# Replacing residues in a nanobody against a DUF6966 protein

The target, a DUF6966 domain-containing protein from Betaproteobacteria, perhaps one domain of it: MMKTQETQATLTRMAELLRIGEINDWAIALESLGKEMAVDPNRASAKILAMYGGMGSLNDLILYRAGQPLTKENAELDALRAKLHALCHG

The starting binder, a nanobody: QVQLVETGGGLVQAGGSLRLSCAASGSTGVIFNMGWFRQAPGKEREFVATINLLNGRTYYADSVKGRFTISRDNGKNMVYLQMHSLKPEDTAIYYCAATDLWETIRPEDYEYWGQGTQVTVSS

Co-folded model of the target and the binder:
Amino acid sequence: MMKTQETQATLTRMAELLRIGEINDWAIALESLGKEMAVDPNRASAKILAMYGGMGSLNDLILYRAGQPLTKENAELDALRAKLHALCHG
Amino acid sequence: QVQLVETGGGLVQAGGSLRLSCAASGSTGVIFNMGWFRQAPGKEREFVATINLLNGRTYYADSVKGRFTISRDNGKNMVYLQMHSLKPEDTAIYYCAATDLWETIRPEDYEYWGQGTQVTVSS
Repeated sequence: MMKTQETQATLTRMAELLRIGEINDWAIALESLGKEMAVDPNRASAKILAMYGGMGSLNDLILYRAGQPLTKENAELDALRAKLHALCHG
Repeated sequence: QVQLVETGGGLVQAGGSLRLSCAASGSTGVIFNMGWFRQAPGKEREFVATINLLNGRTYYADSVKGRFTISRDNGKNMVYLQMHSLKPEDTAIYYCAATDLWETIRPEDYEYWGQGTQVTVSS
């Protein structure tokens, strides 16, 4: 399914950015959800959407390296967060 | 596969304190929530406290608010339940549990369970 594959690719790229920013626990979580997308896409999508709400959510993540924000990587992460949300709602 | 092992249970006088520990091992990267549940003899297993392993959000049963604190270590492999001001009604087997769901306090939503540790509070 193209939508499932696109969601998995989005999660993979987000996880790569999170690892660059040393937010490894979130990267592991998104990689695991990518694997679940292949098996149970509806359940995985619901779990992903749950991560967007409230303080400490996926929306609160900011990428740093050596105490400095990674401007280019954060801009890409912002775009991927919006894309991922739309893919999981669609 | 995730394995959970509880420690720290025992006998304590009313008003006393105990700290329970839960060690998680195996494929722990799939877990988003861990928590403590308890079961007294002849009663249903009930929610005590839960913690989200990614954002640290906690929930407590009304009966333990202000007396119990759930926490996690930096590595997410250990979850603790600090119990203060213990009462005889806190006597139960305490179970550590884990789920891949983002937010829930319902026991039926937890897939992984430890063997339990006995907490006995005497008057």

Numbering is sequential along each chain, with no antibody scheme. All structures and outcomes here come from computation, not from an assay.

The site combines helical surface with a glycine-rich loop. The binder's Phe32, in CDR1, lies against target Ala29, Leu33 and Met51. In CDR2, Leu54 rests on target Asp25 and Trp26, while Asn55 and Arg57 reach the loop. In CDR3, Asp100 sits among target Glu36, Arg43 and Lys47, and Trp102 meets target Trp26, Ala50 and Met51.

Each trial makes one replacement in the incumbent, the best design so far, and is compared with it.

## Trial 1: R57P

With R57P in CDR2, the nanobody is predicted to bind more weakly. Arginine hydrogen-bonds to the backbone of target Met55, whereas proline makes no lasting contact. Proline also restricts the binder's backbone, so either change could be responsible. The starting design remains the incumbent.

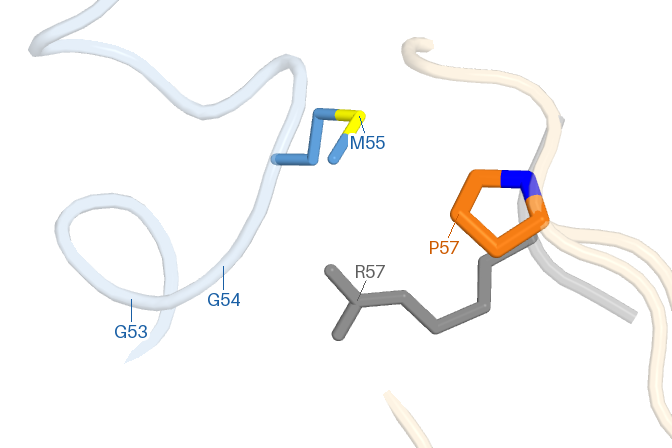
R57P near target Gly53, Gly54 and Met55, with the old side chain gray, the new one orange and target residues blue. The close-ups each come from a single predicted structure, whose polar contacts are dashed; the text goes by what most predictions agree on, which may be fewer bonds.

## Trial 2: W102M

W102M, in CDR3, gives much weaker predicted binding and is dropped. Tryptophan lies against target Trp26, Ala50 and Met51, but the methionine variant cannot be placed reliably. A flexible hydrophobic chain is probably a poor substitute for a broad, rigid ring on this patch.

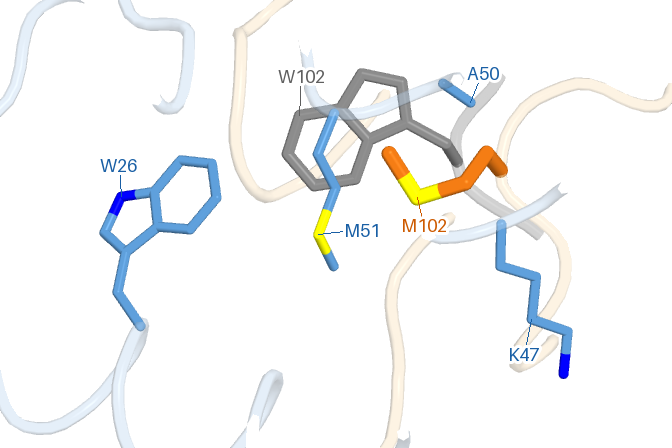
W102M with target Trp26, Lys47, Ala50 and Met51.

## Trial 3: R57S

R57S leaves predicted binding about the same, so the incumbent stands. Like proline, serine gives up the hydrogen bond to target Met55. That bond therefore seems dispensable, and proline's cost more likely comes from its effect on the CDR2 backbone.

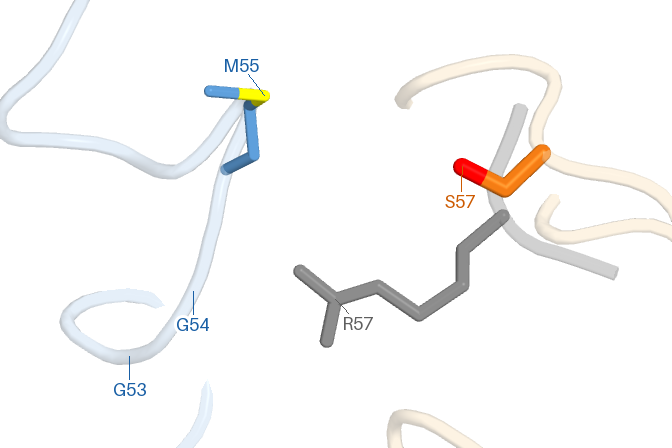
R57S with target Gly53, Gly54 and Met55.

## Trial 4: T28S

The T28S variant, one methyl group smaller in CDR1, is predicted to bind more tightly and becomes the incumbent. Neither threonine nor serine keeps a contact with the target. Nearby, however, binder Val30 now touches target Ala29 and Ser32, and its backbone hydrogen-bonds to Glu36, while binder Phe32 leaves target Leu33. Removing the branch may let the loop settle differently.

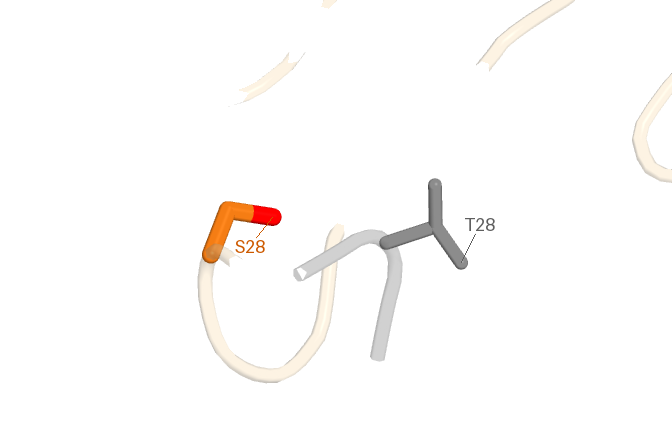
T28S with the old binder laid onto the new pose and no target residue near enough to draw.

## Trial 5: F32L

F32L, also in CDR1, weakens predicted binding. In the incumbent, phenylalanine spans target Lys47 and Met51, but leucine reaches only Met51. Binder Val30 loses its hydrogen bond to target Glu36, binder Leu54 leaves target Ala29, and binder Asp100 comes close to the like-charged Glu36. The larger ring may hold its neighbours in register, and Phe32 stays.

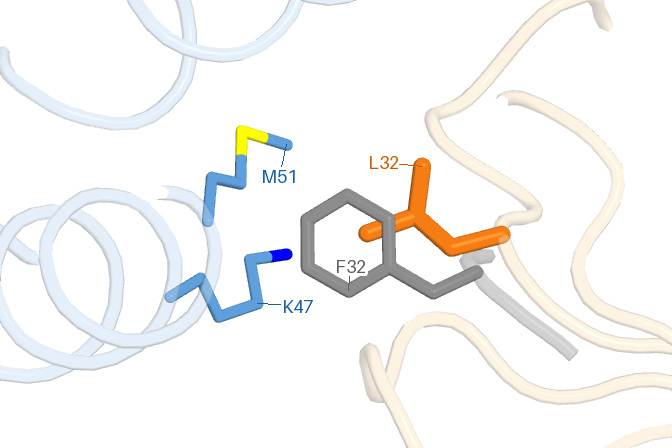
F32L with target Lys47 and Met51.

## Trial 6: D100N

Predicted binding falls steeply with D100N in CDR3. Aspartate forms salt bridges with target Arg43 and Lys47, and with asparagine no dependable pose emerges. The two side chains are nearly the same shape, which points to the negative charge as what matters. Asp100 is retained.

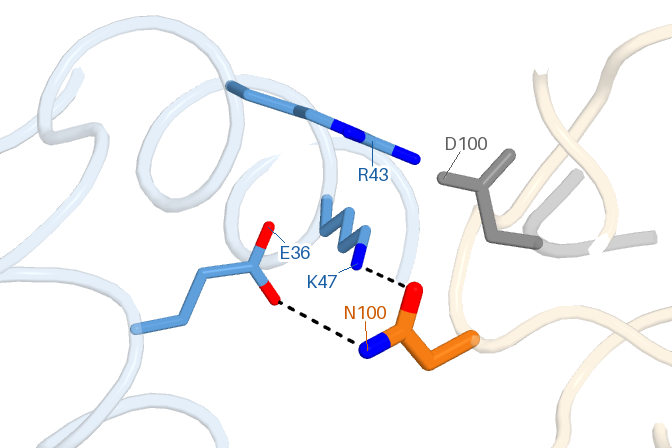
D100N with target Glu36, Arg43 and Lys47.

## Trial 7: G29P

G29P is predicted to tighten binding and joins T28S in the incumbent. Glycine and proline both only graze target Glu36 and Lys47, and binder Val30 loses contact with target Ser32, so the contacts do not explain the gain. Proline may stiffen CDR1 in a shape that suits the site.

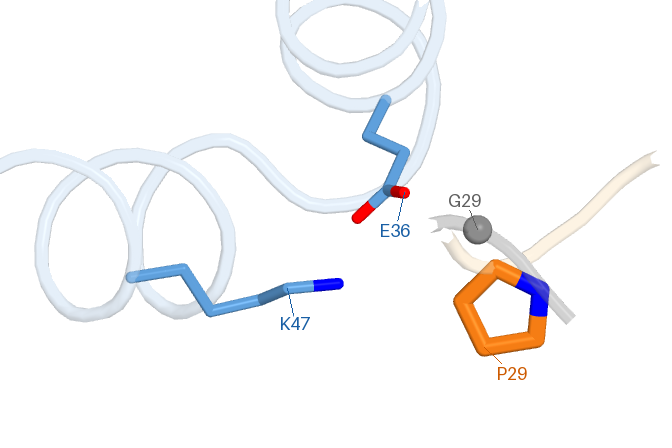
G29P with target Glu36 and Lys47.

## Trial 8: R57P

On the updated incumbent, R57P is again predicted to bind more weakly and is set aside. Arginine now only brushes target Met55, and proline makes no lasting contact, although binder Asn55 gains a hydrogen bond to the Met55 backbone. With so little contact to lose, a backbone penalty remains the likelier explanation.

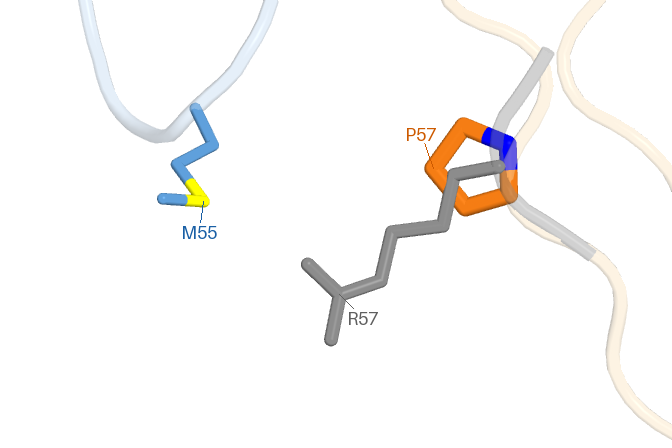
R57P with target Met55.

## Trial 9: D100W

D100W lowers predicted affinity, leaving the incumbent in place. Tryptophan lies against target Ala46 and Lys47 but cannot form aspartate's salt bridges. Elsewhere, binder Glu111 pairs with target Arg43, binder Asn55 hydrogen-bonds to the backbone of target Gly56, and binder Val30 trades target Ala29 for Ser32. The new packing and substitute salt bridge may explain why the loss is smaller than with asparagine.

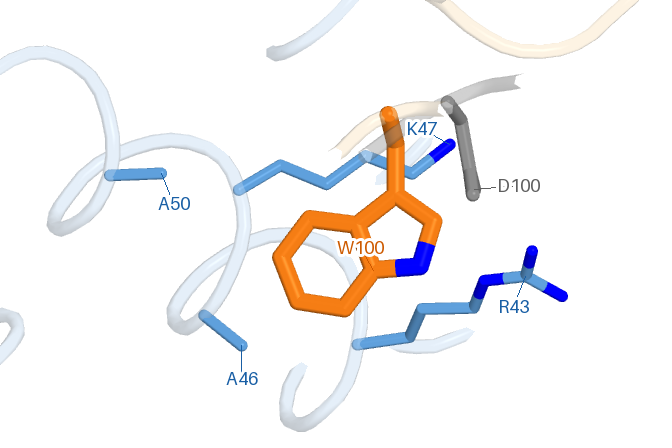
D100W with target Arg43, Ala46, Lys47 and Ala50.

## Trial 10: F32L

Made with Pro29 present, F32L is predicted to bind far more weakly. Leucine only skims target Ala29 and Met51, where phenylalanine rested on Lys47 and Met51, and the pose shifts. Binder Val30 loses its backbone hydrogen bonds to target Glu36 and Lys47, and binder Asp100 again approaches Glu36. New contacts, including binder Leu101 on target Lys47, apparently do not compensate. Phe32 is kept.

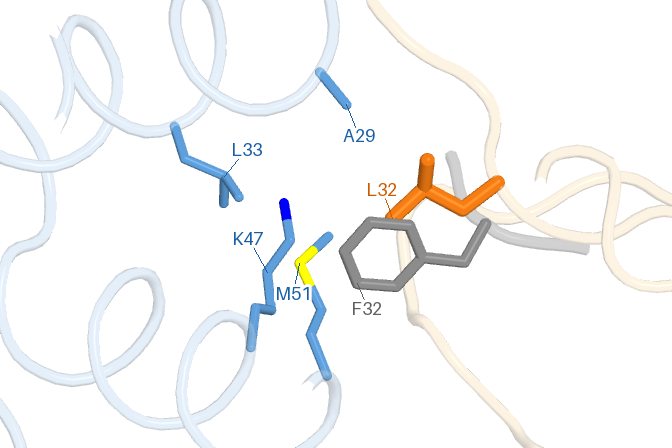
F32L with target Ala29, Leu33, Lys47 and Met51.

## Trial 11: N55R

Tighter binding is predicted for N55R in CDR2, and it is carried forward. Asparagine touches only target Gly56, whereas arginine lies along Gly54 and Gly56 and hydrogen-bonds to the backbone of Met55. Glycines leave backbone exposed, which plausibly suits a long hydrogen-bond donor. Binder Trp102 also gains hydrogen bonds to the backbone of target Ala50 and Gly53, while binder Val30 moves from target Ala29 and Leu33 to Ser32.

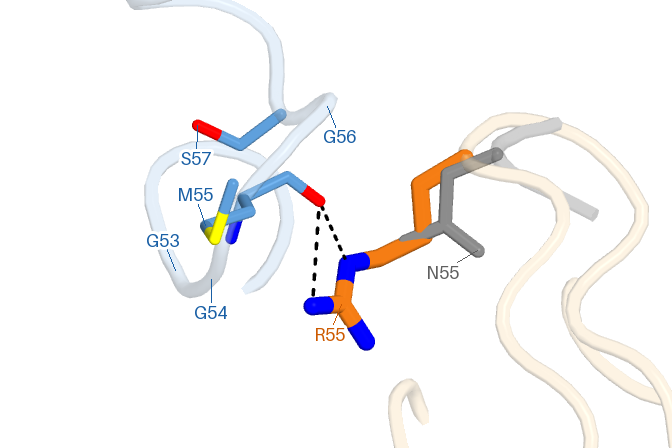
N55R with target Gly53, Gly54, Met55, Gly56 and Ser57.

## Trial 12: D100F

D100F brings a large drop in predicted affinity and is discarded. Phenylalanine has no charge to offer target Arg43 and Lys47, and the complex has no reliable pose. An aromatic ring does not appear to stand in for the salt bridges.

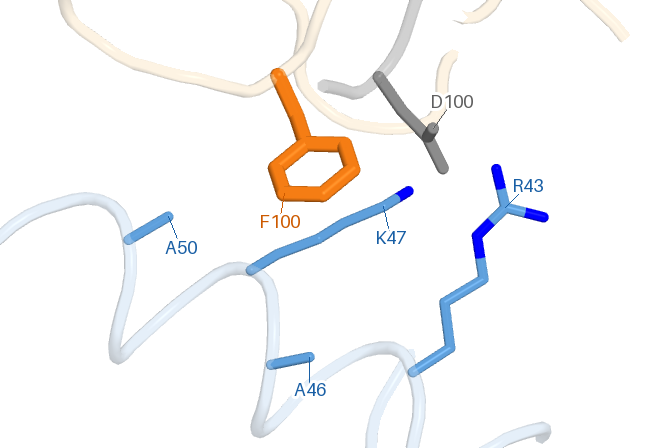
D100F with target Arg43, Ala46, Lys47 and Ala50.

## Trial 13: V30I

Although V30I adds just one carbon to CDR1, the variant is predicted to bind much more weakly. Isoleucine touches target Ile28 and Ala29 as well as Ser32, but valine's backbone hydrogen bonds to Glu36 and Lys47 disappear. Binder Phe32 swaps target Met51 for Leu33, binder Leu54 leaves target Ala29, and binder Trp102 loses its bond to target Gly53. The extra bulk seems to displace the loop and unsettle the wider interface, so Val30 stays.

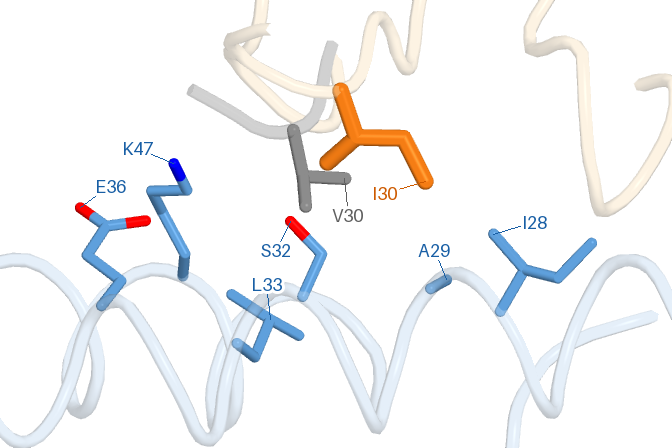
V30I with target Ile28, Ala29, Ser32, Leu33, Glu36 and Lys47.

## Trial 14: D100H

With D100H, predicted binding is far weaker, and the incumbent holds. No trustworthy pose is found. Histidine can form hydrogen bonds, but it lacks the negative charge that pairs aspartate with target Arg43 and Lys47, which is the probable cause.

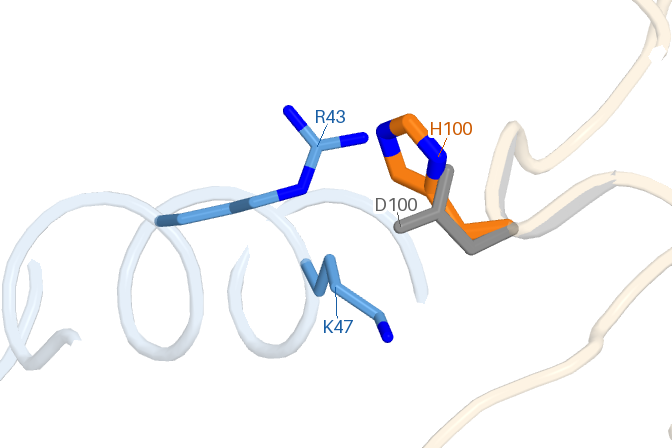
D100H laid onto the earlier design's pose, with target Arg43 and Lys47.

## Trial 15: L53V

L53V, in CDR2, makes little difference to predicted binding and is not adopted. Both side chains make only glancing contact with target Asp25, which suggests a peripheral position. Binder Val30 regains target Ala29 and Leu33 without evident benefit.

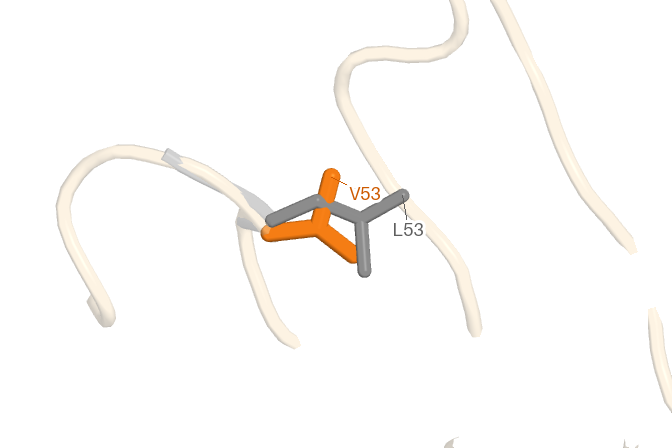
L53V, with no target residue near enough to draw.

## Trial 16: D100G

The D100G variant is predicted to bind much more weakly, and aspartate stays. Glycine forfeits both salt bridges and scarcely reaches target Lys47, although binder Val30 picks up target Leu33. Since small and large replacements all fare worse, the missing charge is a better explanation than crowding.

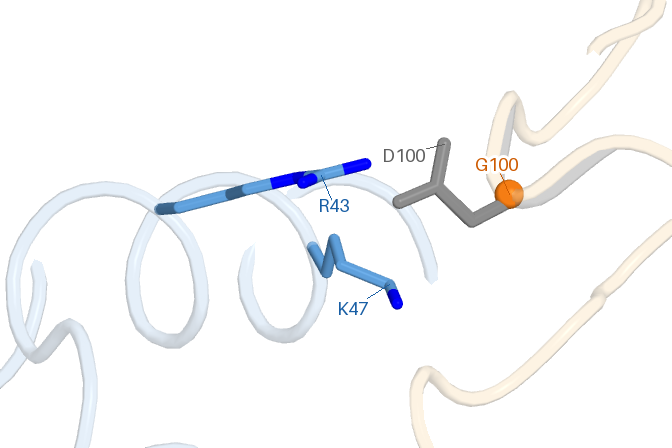
D100G with target Arg43 and Lys47.

## The final design

The best design overall carries T28S, G29P and N55R: QVQLVETGGGLVQAGGSLRLSCAASGSSPVIFNMGWFRQAPGKEREFVATINLLRGRTYYADSVKGRFTISRDNGKNMVYLQMHSLKPEDTAIYYCAATDLWETIRPEDYEYWGQGTQVTVSS

It is predicted to bind far more tightly than the starting nanobody, with a confidently modelled interface.

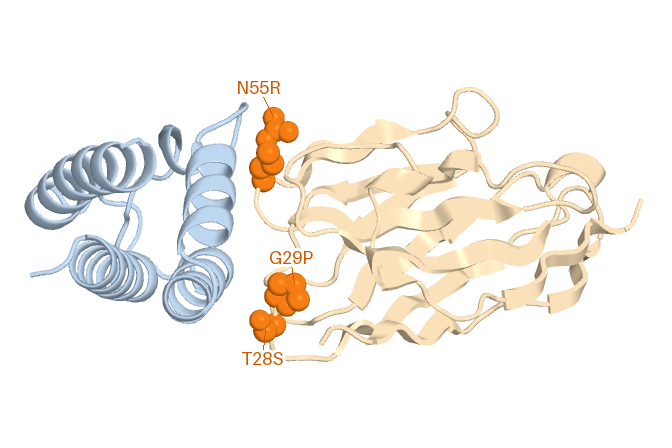
The final complex, with the target pale blue, the binder pale orange and side chains that differ from the start as orange spheres.

## What this target wants from a binder

The predictions favor a negative charge at binder position 100, facing target Arg43 and Lys47, flanked by two aromatic side chains. Binder Trp102 covers target Trp26, Ala50 and Met51, and binder Phe32 covers Lys47 and Met51. Binder Leu54 adds packing on target Asp25, Trp26 and Ala29, though it is never varied. At binder position 55, arginine suits the exposed backbone of the target's glycine-rich loop.

In CDR1, the predictions favor Ser28 and Pro29, probably for loop shape, and a compact Val30 whose backbone can hydrogen-bond to target Glu36 and Lys47. The binder tolerates valine at 53 and serine at 57. The changes to avoid, on these predictions, are removing the charge at 100, exchanging either aromatic for a smaller non-aromatic chain, enlarging Val30 to isoleucine and placing proline at 57.